Editing a minibinder against a Pseudidiomarina toxin

This site on a toxin from Pseudidiomarina posed a mixed chemical problem. A binder had to cover nonpolar side chains on a helix and a neighbouring strand while accommodating exposed backbone and charges of both signs. All structures were computed, and each outcome describes a predicted change in binding rather than a measurement.

Target sequence: MLSYKFTSQALADLIEIREYSQSHWGSKQSDTYSQQIETALHLLSEFPDLGRVYSELDNSFRGYSVSSQIIFYRVNKNILVVHGILHQRMLPHRILTDSKENK

Starting binder: MSPEAKRILEKIEKFKAASTPEEKLEQIKLLADDIANIEKYGFTDEEKAAIRKVADKLAKEGGYARQLAMLILAQLN

The 77-residue binder met the toxin mainly through helices 2 and 4. Each design was made from, and compared with, the best one so far, called the parent sequence.

Design 1. A32K+A74P+Q75N was predicted to boost binding and became the parent sequence. On helix 2, alanine had only grazed target L11 and I15, whereas the longer lysine lay against both and reached A12. On helix 4, proline kept alanine's contacts with target Y4 and F6, and asparagine kept the hydrogen bond to the target F6 backbone but left K5. Among other shifts, binder L71 moved from target F6 to L14 and I15. No single edit could be credited from this comparison.

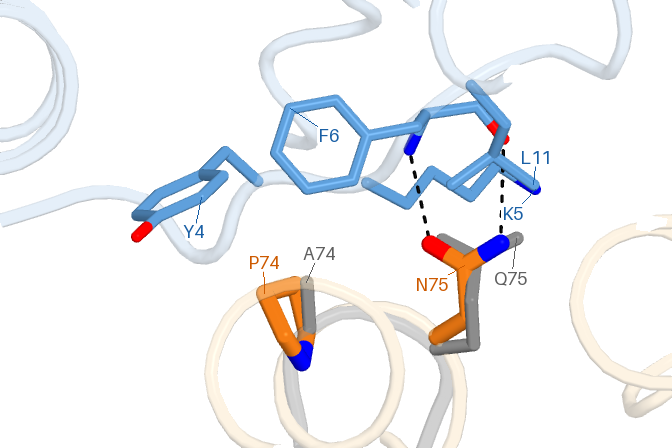
A74P+Q75N beside target Y4, K5, F6 and L11, with old side chains gray, new ones orange and target residues blue. These views use one predicted model apiece and draw its polar contacts as dashes; the text counts only contacts that most of the models share.

Design 2. L71K was far inferior by the score. The leucine, on helix 4, had nestled among target L11, L14 and I15, and with lysine the binder could not be placed reliably. Burying a charge among those nonpolar residues was the likely cost.

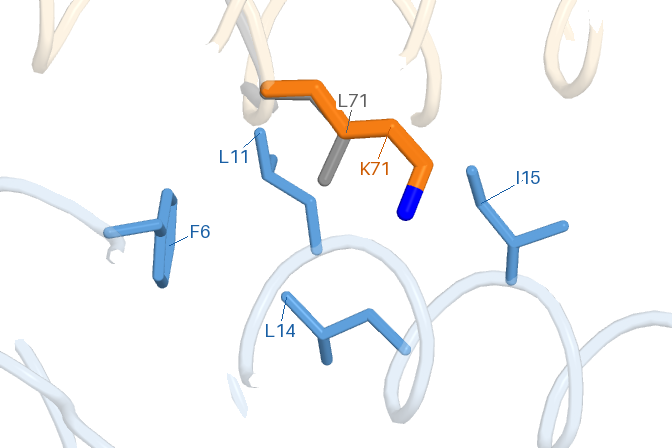
L71K laid onto the parent's pose, with target F6, L11, L14 and I15.

Design 3. With R66N, predicted affinity was far lower. The arginine on helix 4 had formed a salt bridge with target E38, and no dependable complex emerged without it. Asparagine, short and neutral, probably could replace neither its reach nor its charge.

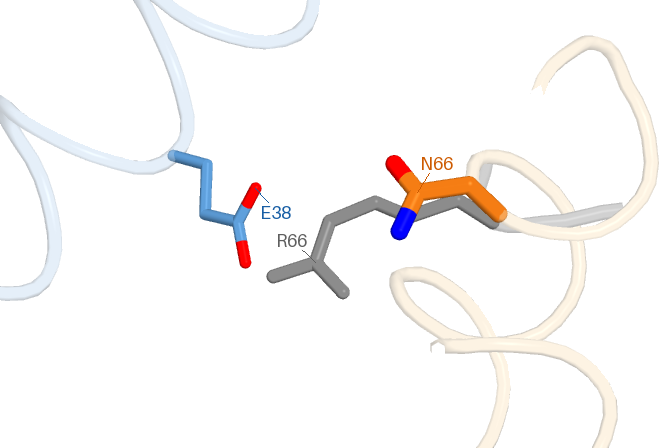
R66N laid onto the parent's pose near target E38.

Design 4. R66M was predicted to diminish binding greatly, and the binder's placement was again uncertain. Methionine offered much of arginine's length but no charge to pair with target E38, which suggested that length alone was insufficient.

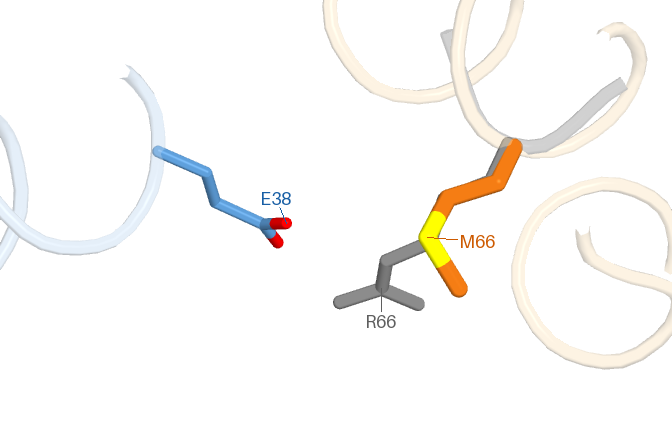
R66M and target E38, shown on the parent's pose.

Design 5. K29I gave a much lower predicted affinity. This helix 2 lysine had done two jobs, resting against target I15 and forming a salt bridge with E19. Isoleucine could supply hydrocarbon but no ion pair, a plausible cause, although there was no trustworthy structure to inspect.

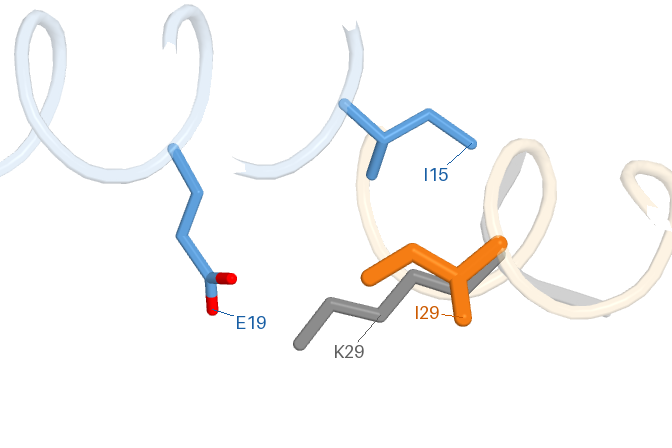
K29I laid onto the parent's pose beside target I15 and E19.

Design 6. P74A, a return to the starting residue, was superior by the score. Alanine touched target Y4 and F6 as proline had, while binder L71 regained target F6 and left L14 and I15. Alanine probably suited helix 4 better, since proline lacks the backbone NH used in helical hydrogen bonds. The parent sequence now carried A32K+Q75N.

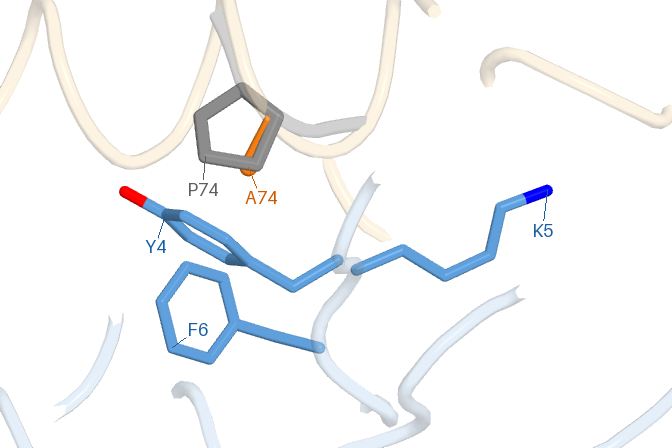
P74A next to target Y4, K5 and F6.

Design 7. N75Q, another reversion, was predicted to diminish binding, so asparagine stayed. Both amides hydrogen-bonded to the target F6 backbone, and the only contact lost was a remote one, between binder P21 and target Q22. The shorter side chain may have fitted the strand better, but the contacts did not clearly explain the difference.

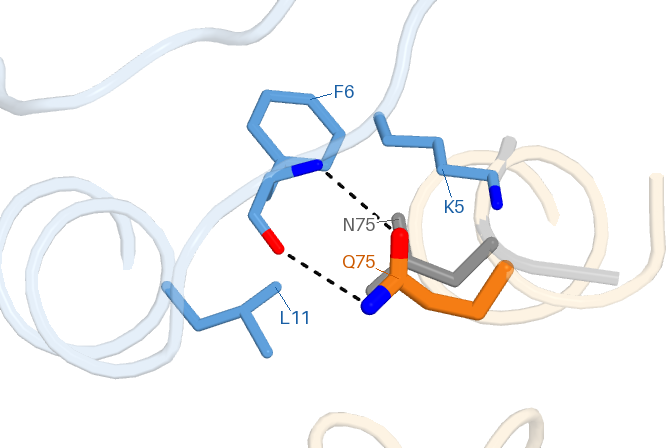
N75Q with target K5, F6 and L11.

Design 8. P21K+I28A+R66N was far inferior by the score and yielded no reliable complex. In the parent sequence, these binder positions had met target Q22, I15 and E38, respectively. R66N had been very damaging alone and could have accounted for the result, leaving the effects of the two helix 2 edits unknown.

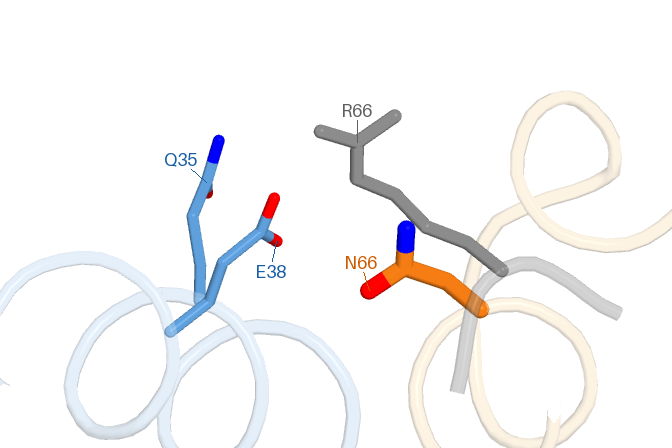
The R66N edit with target Q35 and E38.

Design 9. For R66L, predicted affinity was much lower. The salt bridge to target E38 disappeared and the binder adopted a different pose, with leucine against target L57, F72, H83 and L86. These new contacts did not compensate. Three neutral replacements had now fared badly, pointing to a need for the positive charge.

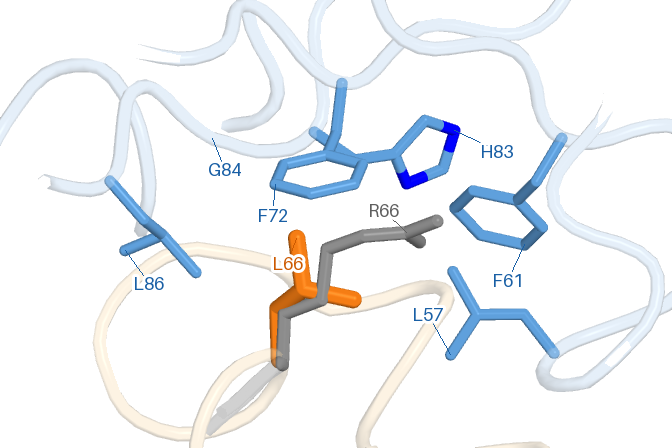
R66L with the old binder laid onto the new pose, near target L57, F72, H83 and L86.

Design 10. G63P left predicted binding essentially unchanged and was not kept. The loop glycine had just brushed target R18 and D31. Proline leaned on D31 and its backbone hydrogen-bonded to R18, while binder P21 lost touch with target Q22. The gains and the loss may have cancelled, or each may have mattered little.

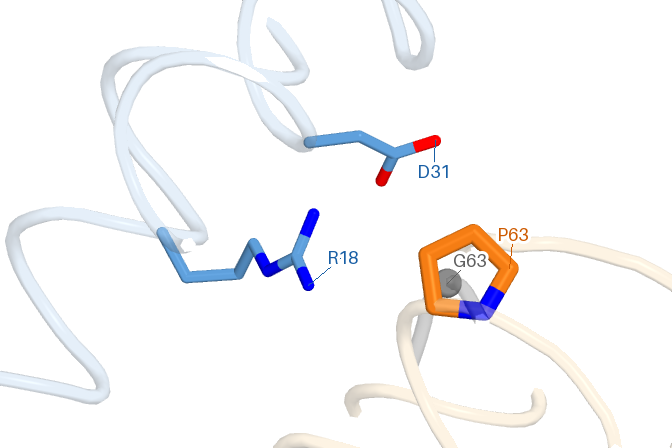
G63P beside target R18 and D31.

Design 11. P21L was predicted to diminish binding sharply. Leucine still touched target Q22 from helix 2, but contacts shifted elsewhere. Binder L25 left target R18, and binder Y64 and Q67 lost their hydrogen bonds to target Q22 and R18, respectively. New bonds joined the binder G63 backbone to target R18 and binder Q67 to the target L14 backbone. The rigid proline may have helped hold this end of the interface in a better arrangement.

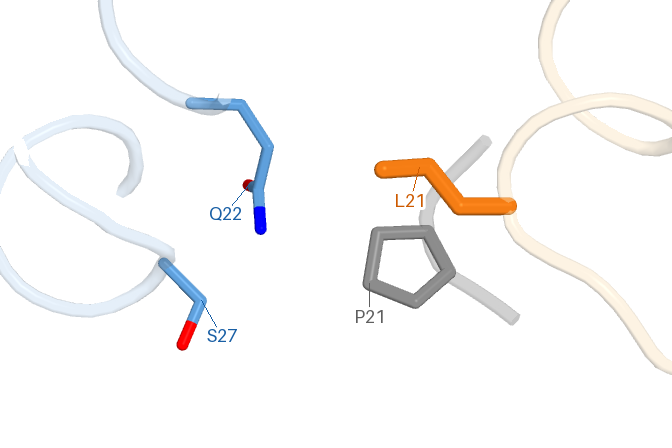
P21L with target Q22 and S27.

Design 12. L71F was about level with the parent sequence by the score, and leucine was retained. The ring kept leucine's contacts with target F6 and L11 and added L14 and I15, while binder M70 reached target F6. The patch apparently had room for a larger nonpolar residue without rewarding it.

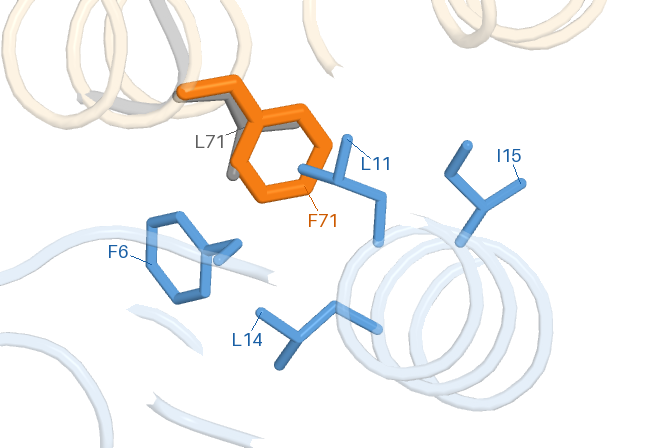
L71F among target F6, L11, L14 and I15.

Design 13. With E39Q+L71Y+N75D, predicted affinity was far lower, and no convincing bound arrangement emerged. The edits removed the charge that had paired with target K5, added a hydroxyl where leucine had met target F6 and L11, and put a carboxylate in place of the amide bonded to the target F6 backbone. Each was a plausible liability, but their effects could not be separated.

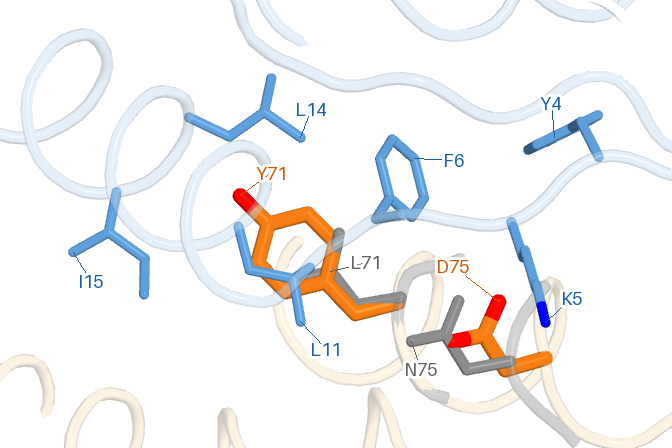
L71Y+N75D with target Y4, K5, F6, L11, L14 and I15.

Design 14. I35T was greatly inferior by the score. Isoleucine on helix 2 had sat firmly against target L11. Threonine hardly reached it, and binder K32 lost its contact there too. The smaller, more polar side chain probably left this leucine poorly covered.

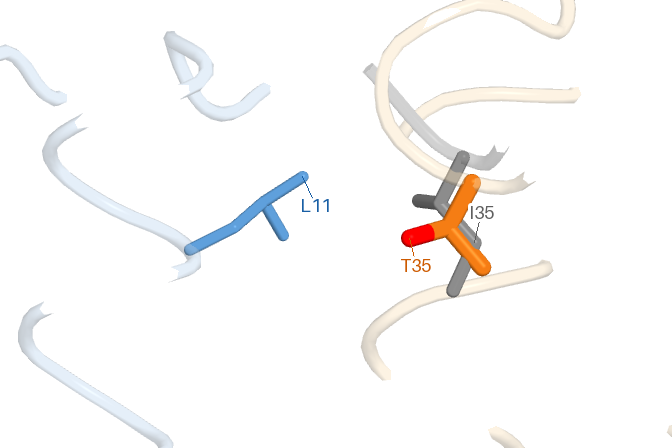
I35T opposite target L11.

Design 15. A74R was predicted to diminish binding severely. Arginine preserved alanine's contacts with target Y4 and F6 and even added a hydrogen bond to Y4, so the contacts did not explain the decline. Confining a large, flexible, charged group there may have cost more than the bond returned.

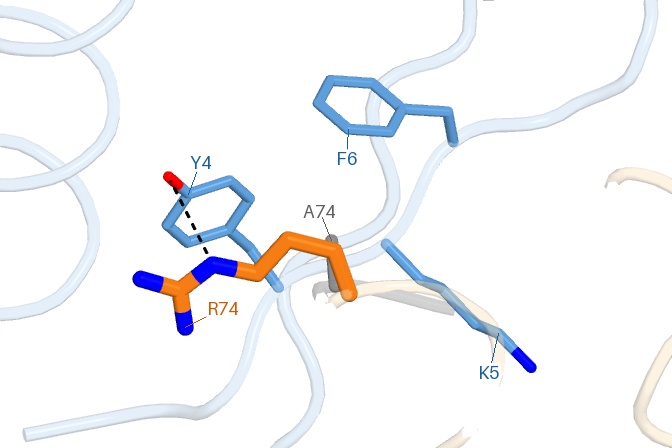
A74R beside target Y4, K5 and F6.

Design 16. Q67F gave a higher predicted affinity and was carried forward. Glutamine on helix 4 had touched and hydrogen-bonded to target R18. Phenylalanine gave up the bond, stayed against R18 and spread over target L14 and I15, while binder M70 gained contact with target F6. Covering this nonpolar surface was probably worth more than the polar interaction it replaced.

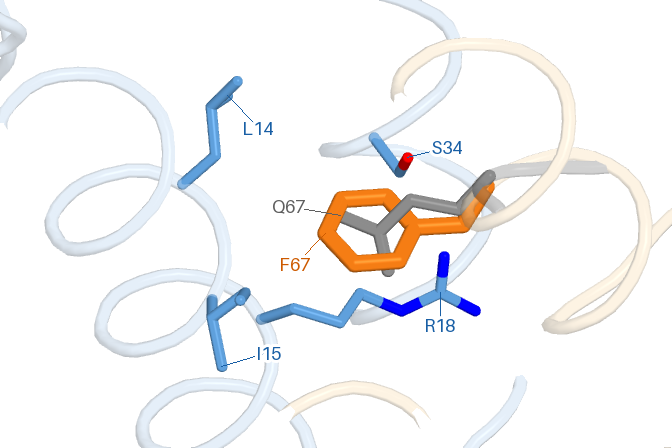
Q67F with target L14, I15, R18 and S34.

Design 16 was the best overall. It carried A32K+Q67F+Q75N, was far superior to the starting binder by the score, and had a confidently predicted interface.

Final binder: MSPEAKRILEKIEKFKAASTPEEKLEQIKLLKDDIANIEKYGFTDEEKAAIRKVADKLAKEGGYARFLAMLILANLN

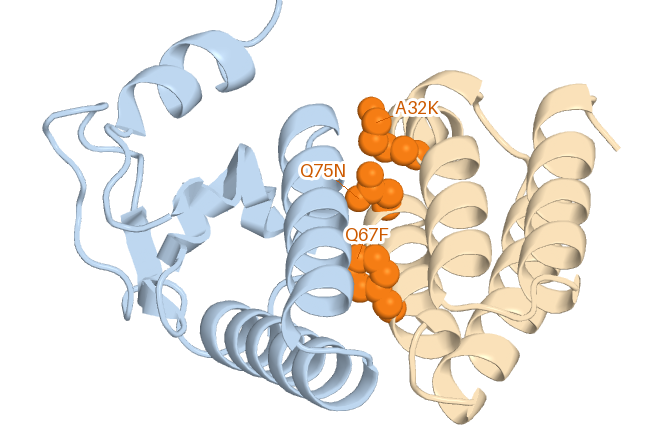
The final complex, with the target pale blue, the binder pale orange and side chains that differ from the start as orange spheres.

The predictions favored nonpolar cover for target F6, L11, L14 and I15. On the binder, that meant isoleucine at 35, phenylalanine at 67 and leucine or phenylalanine at 71. Binder I28, M70 and the long stem of K32 also lay there, though their individual contributions were not isolated. Around this core, the predictions favored binder R66 opposite target E38 and binder K29 opposite target E19. Binder E39 paired with target K5 but was never edited alone. Along the target strand, the preferred binder residues were a small, helix-friendly alanine at 74 and the short amide of asparagine at 75, while proline was preferred at 21, near target Q22. The changes to avoid were neutralizing binder positions 29 or 66, placing a large positive residue at 71 or 74, making 35 small and polar, and putting leucine at 21.